# Designing a minibinder for a bacterial DUF6036 domain-containing protein

Target sequence: MKLDKDFQDLLSVFNAHNVRYLVVGGMAFSFHAEPRGTKDADVWIEASRENGRAVYQALAEYGAPIAGIDPDEFLDGKTFFQFGVAPNRVDIMQAIEAVEFSEAWPRRQEGRSADGVSFHVISKEDLIVNKSAVGRLQDLADVERLRDFDD

Starting binder sequence: MEKLDLEYEIYSVSVEEDDNGNRLIRFQFEIRVPPGREIEARLNYSLDDGEYFLRLRSENDASEEFLEDVARQVYDAFKDRIDERADEVRRRR

Modelled complex:
Amino acid sequence: MKLDKDFQDLLSVFNAHNVRYLVVGGMAFSFHAEPRGTKDADVWIEASRENGRAVYQALAEYGAPIAGIDPDEFLDGKTFFQFGVAPNRVDIMQAIEAVEFSEAWPRRQEGRSADGVSFHVISKEDLIVNKSAVGRLQDLADVERLRDFDD
Amino acid sequence: MEKLDLEYEIYSVSVEEDDNGNRLIRFQFEIRVPPGREIEARLNYSLDDGEYFLRLRSENDASEEFLEDVARQVYDAFKDRIDERADEVRRRR
């Protein structure tokens, strides 16, 4: 799976800090079904004290301009983050519709980029549950495509 | 992607410099989404590498998908403000 270089660098730093995260959204669709061009990467993090601290430290090491951001915002379950160099964006989310992180994490799948970077991906079943609950037209179309593909 | 009618109220714009001389433009602002939702926002932009970091928080219930839609519009809406302030900072050198 081809990933943007900056996103691969982020994933490498998250992995080095043992961040618990799941790739979701359009990139997870591309992993399970078929390639679809997107500038956005959606990353769902576990909202916990230990993981929030690891996320903050990883973003600082990565070099994201996080001055003035409180590390405790990465575990509050309320704050949404987006960063990158336009037009490429990474979203960091603390919750998604209809799926709990504690249940999705043990069901995670492992992806590997074309350049050899490993990453954690939401399972196909959990992605279907999430997109079905969000219920936008594109999400429902994605659900039908996902059901055509085996893991 | 839905286009939202967003209104912005900017509270402050500042330029900071870290210990390495990297310069950062910081915006603190509020986003109003009709009919009455308000989102507290901060946007940091690095002059050295062009990377931004946007933080959105809503005290009212807001889905992550809604905040994602808001975030997609914010950077583009601030692009001219960022460029103008960056030009001002660069001219002072």
């Amino acid at each position: 799976m081809k990933l943007d270089k900056d996103f691969q660098d982020l994933l490498s730093v998250f992995n080095a800090h043992n961040v618990r995260y799941l790739v979701v959204g359009g990139m997870a669709f591309s992993f399970h079904a078929e390639p679809r061009g997107t500038k956005d990467a959606d990353v769902w993090i576990e909202a916990s004290r230990e993981n929030g601290r690891a996320v903050y430290q990883a973003l600082a090491e990565y070099g994201a301009p996080i001055a003035g951001i409180d590390p405790d915002e990465f575990l509050d379950g309320k704050t949404f983050f987006q960063f990158g160099v336009a037009p490429n964006r990474v979203d960091i989310m603390q919750a998604i519709e209809a799926v709990e992180f504690s249940e999705a994490w043990p069901r995670r799948q492992e992806g590997r980029s074309a350049d050899g970077v490993s990453f954690h991906v939401i399972s196909k079943e959990d992605l279907i549950v999430n997109k079905s609950a969000v219920g936008r037209l594109q999400d429902l179309a994605d659900v039908e495509r996902l059901r055509d593909f085996d893991d | 992607m839905e286009k939202l009618d967003l209104e912005y109220e900017i509270y402050s714009v500042s330029v900071e410099e870290d210990d390495n001389g990297n310069r950062l433009i910081r915006f603190q602002f509020e986003i109003r989404v009709p009919p009455g939702r308000e989102i507290e926002a901060r946007l940091n932009y690095s002059l050295d590498d062009g990377e931004y970091f946007l933080r959105l928080r809503s005290e009212n219930d807001a889905s992550e998908e809604f905040l994602e839609d808001v975030a997609r519009q914010v950077y583009d809406a601030f692009k001219d403000r960022i460029d103008e302030r960056a030009d001002e900072v660069r001219r002072r050198r």

All structures and effects on binding described here are computed predictions, not measurements.

## L24K, E51R, L56F and L67A

Q: How do L24K, E51R, L56F and L67A affect the starting binder, our first reference?

A: Together they are expected to reduce affinity. On the binder's fourth strand, Arg51 gives up its predecessor's contact with target Gly84 but reaches Tyr62 and forms a salt bridge with Asp6. Binder Lys24 settles against target Pro65, while Phe56 and Ala67 still touch target Phe80. These contacts do not explain the loss.

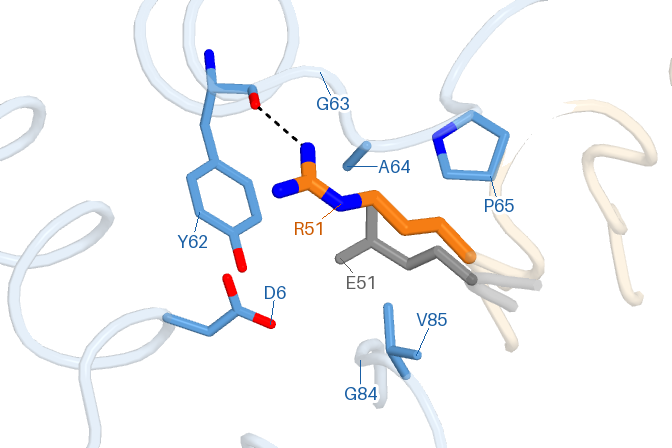
E51R near target Asp6, Tyr62 and Pro65, with the old side chain gray, the new one orange and target residues blue. Throughout, dashed lines are the polar contacts of just the one model drawn; the text counts only contacts that most of the models share.

## F53M and L54S

Q: What happens with F53M and L54S, in the same strand?

A: Affinity is expected to fall. Binder Phe53 sits in a hydrophobic patch of target Leu59, Pro65, Ile66, Ile69, Phe81 and Phe83, and methionine no longer reaches Leu59. Binder Ser54 keeps the backbone hydrogen bond to target Gln82 but loses leucine's side-chain contact. Less nonpolar packing is a plausible cause.

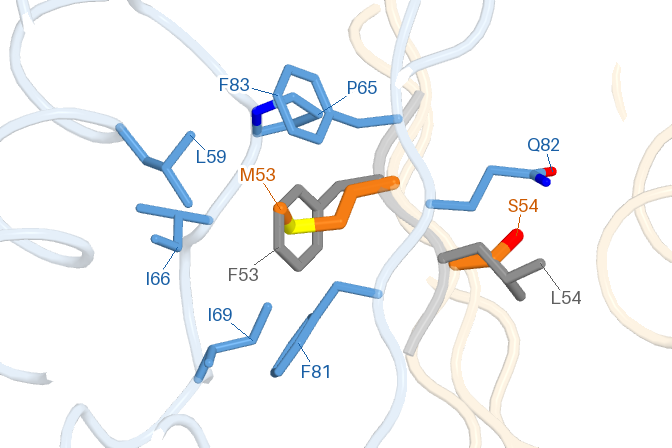
F53M and L54S beside target Leu59, Phe81, Gln82 and Phe83.

## F53L and A71F

Q: How does F53L fare alongside A71F?

A: This candidate is expected to reduce affinity. Binder Leu53, like methionine, falls short of target Leu59. In the binder's helix, Phe71 adds contacts with target Phe81 and Asp91, but binder Leu54 and Leu56 lose their side-chain contacts with target Gln82 and Phe80. The new ring may crowd them, though either mutation could be responsible.

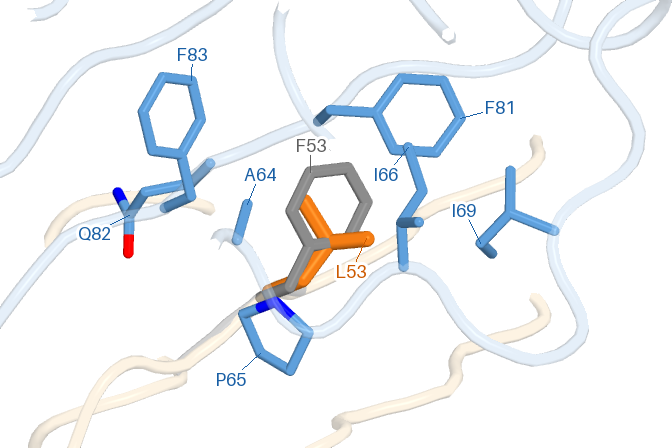
F53L among target Pro65, Ile66, Ile69, Phe81 and Phe83.

## N22R and E68A

Q: What do N22R and E68A do?

A: They are expected to enhance affinity, and this candidate becomes the reference. Glu68, in the binder's helix, lies close to target Asp40, Asp42 and Asp91. Alanine keeps the contact with target Phe80 and probably relieves repulsion between these negative charges. On the second strand, binder Arg22 hydrogen-bonds to the backbone of target Gly63, where asparagine had no lasting contact. Either change may contribute.

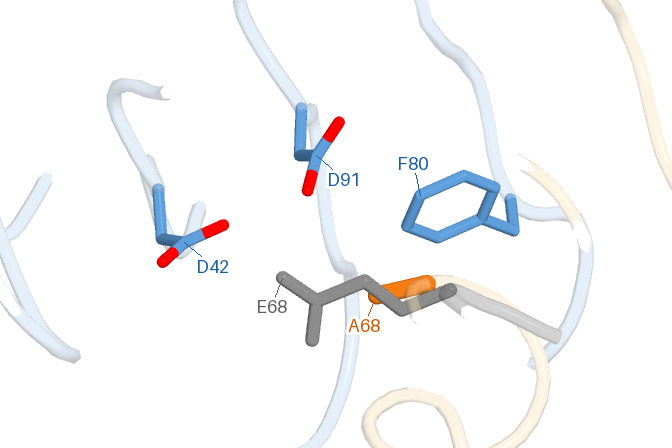
E68A near target Asp42, Phe80 and Asp91.

## N44H, E51L, Y52K and L54V

Q: What follows from the strand mutations N44H, E51L, Y52K and L54V?

A: A large reduction in affinity is expected. Binder Tyr52 lies along target Gln82, Phe83 and Gly84 and hydrogen-bonds to Gln82 and Arg89; lysine keeps only the backbone bond to Gly84. Binder His44 loses the hydrogen bond to target Ala67, Leu51 trades target Val85 for Gly84, and Val54 stays paired with target Gln82. Backbone pairing survives, which suggests that it needs support from the side chains.

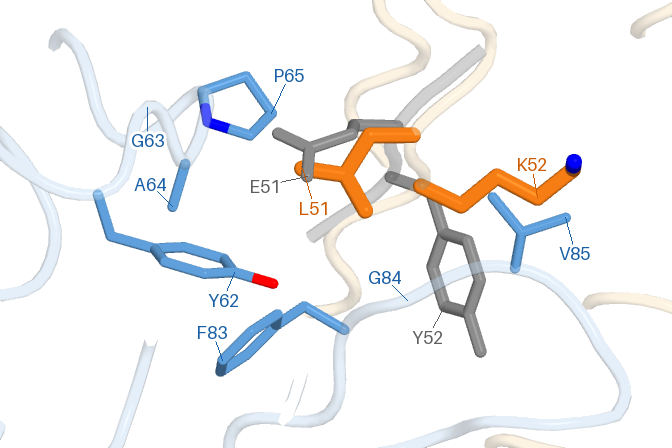
E51L and Y52K beside target Pro65, Phe83, Gly84 and Val85.

## D49W and R57L

Q: What is the effect of D49W with R57L?

A: The pair is expected to lower affinity. At the end of the binder's fourth strand, Leu57 rests against target Lys78, giving up arginine's salt bridges to Glu73 and Asp76. Binder Trp49, in a loop, finds no stable partner, whereas aspartate grazed target Val85. The lost bridges may matter, but so may an exposed tryptophan.

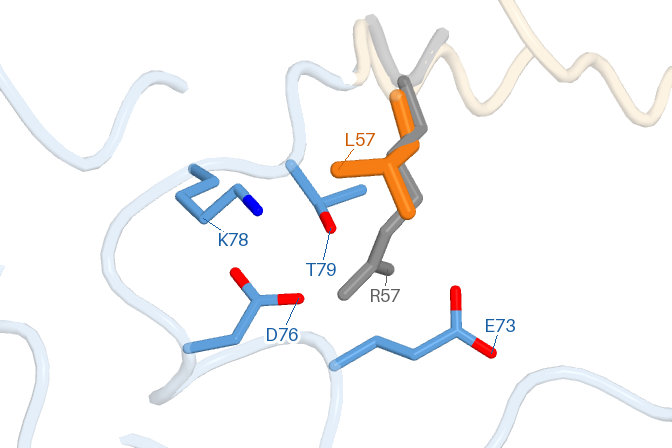
R57L near target Glu73, Asp76 and Lys78.

## A68M and R72K

Q: Do the helix mutations A68M and R72K make a difference?

A: Affinity is expected to stay about the same, so neither is kept. Binder Met68 touches target Asp91 as well as Phe80, without restoring a negative charge. Binder Lys72 loses arginine's salt bridge to target Asp40, but also its closeness to the like-charged Arg136. These effects may be small or may cancel.

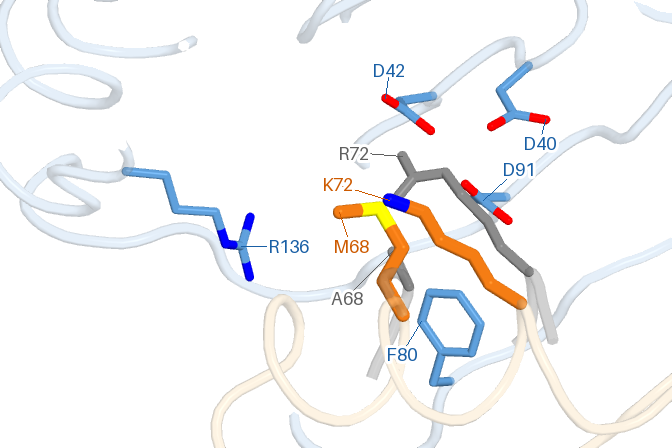
A68M and R72K near target Asp40, Phe80, Asp91 and Arg136.

## R57F and D76T

Q: What about R57F combined with D76T?

A: Little change in affinity is expected, and the reference stands. Binder Phe57 exchanges the salt bridges to target Glu73 and Asp76 for packing against Lys78 and Thr79. In the helix, binder Thr76 drops a salt bridge to target Arg89. The bridges at position 57 thus look replaceable, so their loss may not fully explain the leucine candidate.

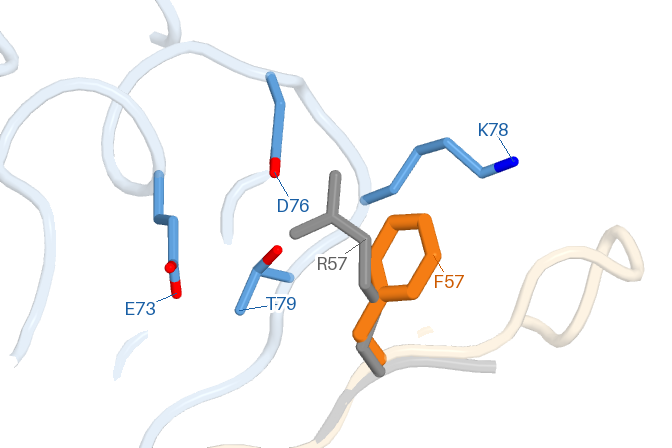
R57F beside target Glu73, Asp76, Lys78 and Thr79.

## L56W and E65Y

Q: How does the binder respond to L56W and E65Y?

A: These mutations are expected to reduce affinity sharply. Binder Trp56 keeps leucine's backbone bond and packing with target Phe80. In the helix, binder Tyr65 touches target Val134 and hydrogen-bonds to Arg136, but loses glutamate's contacts with Met93, Ile96, Glu97 and Asn130. One or both rings may be too bulky, although the contacts do not settle the cause.

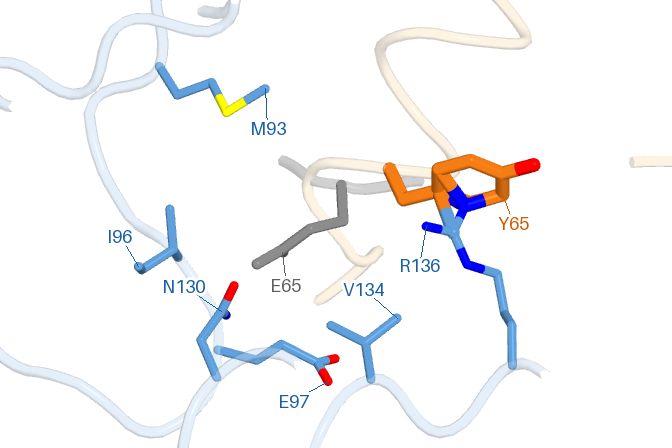
E65Y near target Glu97, Asn130, Val134 and Arg136.

## M1G, R57K, E64Q and E65L

Q: Where do M1G, R57K, E64Q and E65L lead?

A: The combination is expected to enhance affinity and becomes the new reference. Binder Leu65 lies against target Val134 and Arg136, with no negative charge beside Glu97. It sheds the same contacts as tyrosine did, so their loss alone is unlikely to explain that earlier drop.

Binder Gln64 keeps glutamate's contacts and adds a hydrogen bond to the backbone of target Lys78. Binder Lys57 retains the bridges to target Glu73 and Asp76 without crowding the positive charge of Lys78, and binder Gly1 only brushes target Arg136. Reduced repulsion may help, but no mutation can be credited alone.

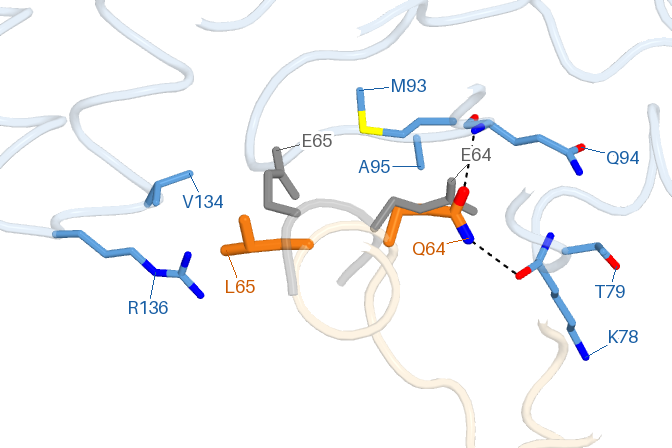
E64Q and E65L near target Lys78, Gln94, Val134 and Arg136.

## E2K and F78M

Q: What comes of E2K and F78M?

A: Affinity is expected to be essentially unchanged, and neither is adopted. Binder position 2, near the chain's start, and position 78, in the helix, make no lasting target contact before or after mutation.

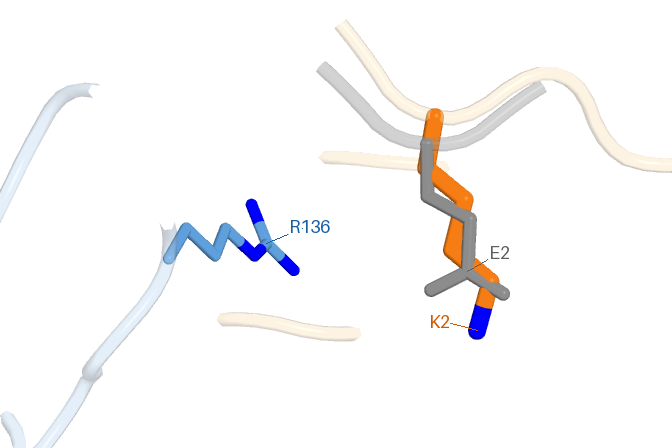
E2K with target Arg136.

## S14T and E17R

Q: Do S14T and E17R alter the picture?

A: No appreciable shift in affinity is expected, so the reference stays. Both sit on the binder's first strand, where neither the old nor the new side chains engage the target.

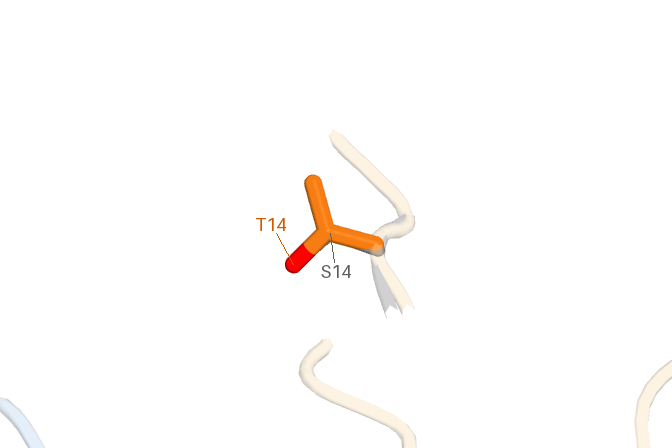
S14T, with no target residue close enough to draw.

## E17R and P34E

Q: And if E17R is paired with P34E?

A: The expected affinity remains similar, and the pair is set aside. Binder Arg17 again has no partner, and loop position 34 is off the interface as either proline or glutamate.

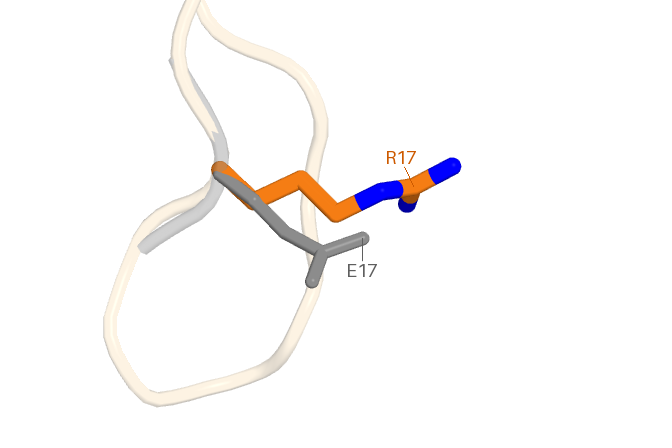
E17R, with no target residue near enough to show.

## E2K and S14T

Q: How do E2K and S14T behave together?

A: They are expected to leave affinity much as it is and are not retained. Neither residue holds a target contact. Elsewhere, binder Arg72 moves near the like-charged target Arg136, with no evident cost.

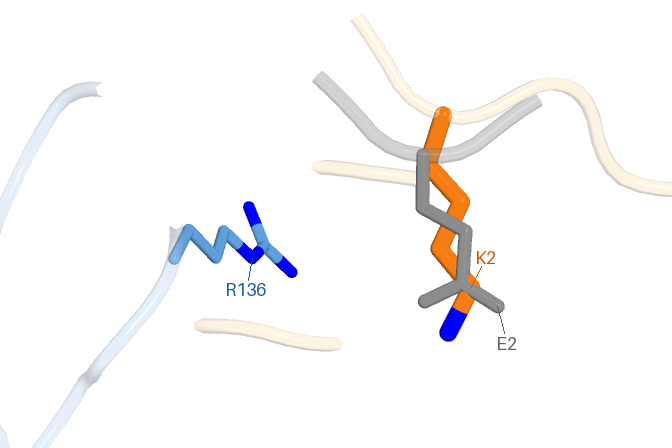
E2K shown with target Arg136.

## Y52F, S63P, L65I and R72G

Q: What results from Y52F, S63P, L65I and R72G?

A: This candidate is expected to roughly match the reference in affinity and does not replace it. Binder Phe52 loses the hydroxyl's bond to target Gln82 but keeps the packing along Gln82, Phe83 and Gly84, suggesting that the ring matters more. Binder Ile65 meets the same target residues as leucine, and Pro63, like serine, only skims target Glu97. Binder Gly72 gives up the bridge to target Asp40, which again seems dispensable.

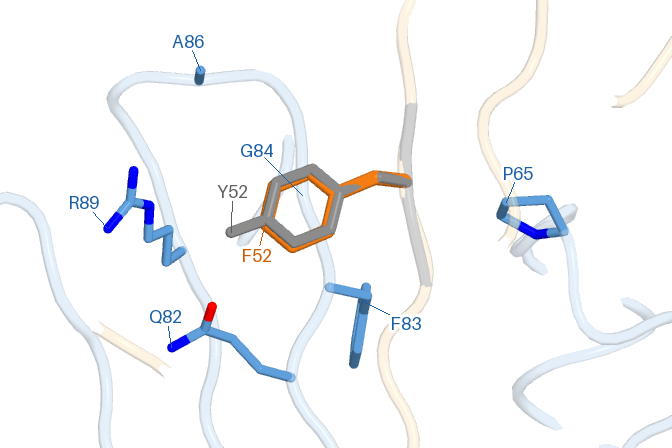
Y52F against target Gln82, Phe83, Gly84 and Arg89.

## L24Y, R55E, L56F and A68R

Q: How do L24Y, R55E, L56F and A68R compare with the reference?

A: They are expected to reduce affinity and are dropped. Binder Glu55 keeps arginine's packing but turns a salt bridge with target Glu73 into a probable repulsion. Binder Arg68 gains a bridge to target Asp42, yet approaches the positive Arg136. Binder Tyr24 touches target Ala67 instead of Pro65, Phe56 stays against target Phe80, and Arg22 loses its bond to target Gly63. The charge reversal at 55 is one plausible cause.

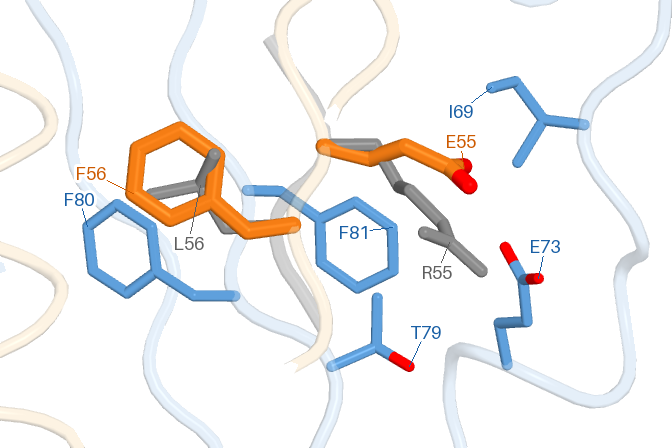
R55E and L56F near target Ile69, Glu73, Phe80 and Phe81.

## L67V and A68Q

Q: What do L67V and A68Q bring to the helix?

A: Their expected effect on affinity is negligible, so the reference is kept. Both binder residues still touch target Phe80, and Gln68 adds hydrogen bonds to target Asp42 and Asp91. These may only repay the cost of stripping water from polar groups.

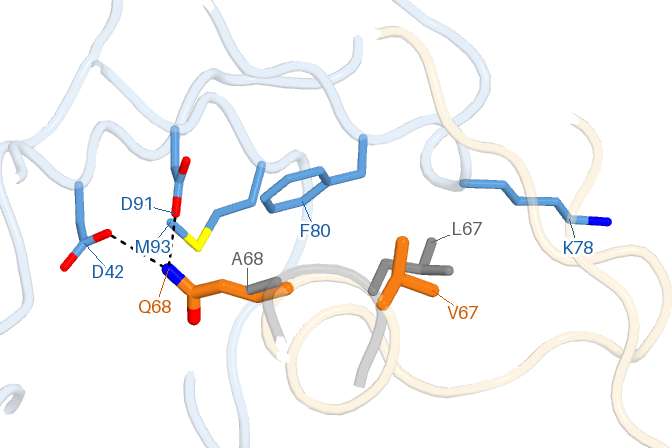
L67V and A68Q near target Asp42, Phe80 and Asp91.

## The resulting design and what the predictions favor

The best design overall carries M1G, N22R, R57K, E64Q, E65L and E68A. It is expected to have higher affinity than the starting binder, and its interface is modelled with confidence.

Final binder sequence: GEKLDLEYEIYSVSVEEDDNGRRLIRFQFEIRVPPGREIEARLNYSLDDGEYFLRLKSENDASQLFLADVARQVYDAFKDRIDERADEVRRRR

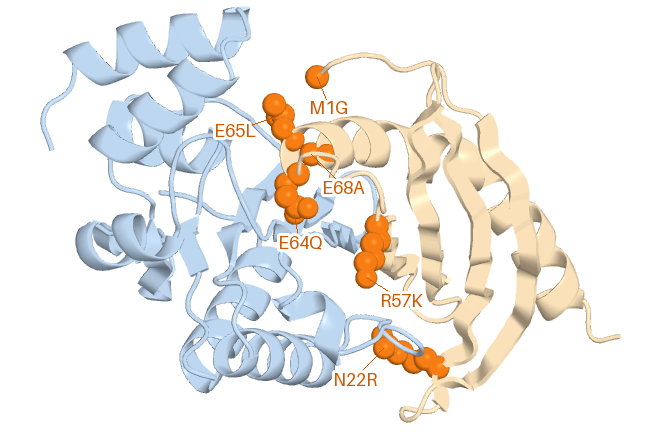
The final complex, with the target pale blue, the binder pale orange and side chains that differ from the start as orange spheres.

Q: What does this target want from a binder?

A: The predictions favor a binder strand, residues 52 to 56, paired with the backbone of target Phe80, Gln82 and Gly84. They favor an aromatic ring at binder position 52, phenylalanine at 53 to fill the hydrophobic patch as far as target Leu59, and leucine at 54 and 56. Binder Arg55 and Lys57 complement target Glu73 and Asp76, although phenylalanine seems tolerated at 57. Binder Arg22 and Asn44 hydrogen-bond to the target's neighboring loop.

On the binder's helix, the predictions favor uncharged side chains: glutamine at 64, leucine or isoleucine at 65 against target Val134, and alanine, methionine or glutamine at 68 beside the target's aspartates. Leucine or valine at 67 and alanine at 71 cover target Phe80. Position 72 is permissive, and the mutations away from the interface at 2, 14, 17, 34 and 78 offer no predicted gain.

The predictions argue against acidic residues facing the target's acidic groups, smaller side chains at 53 and 54, lysine at 52, and aromatic rings at 56, 65 or 71. Because these mutations come in combinations, each preference is an inference rather than an isolated effect.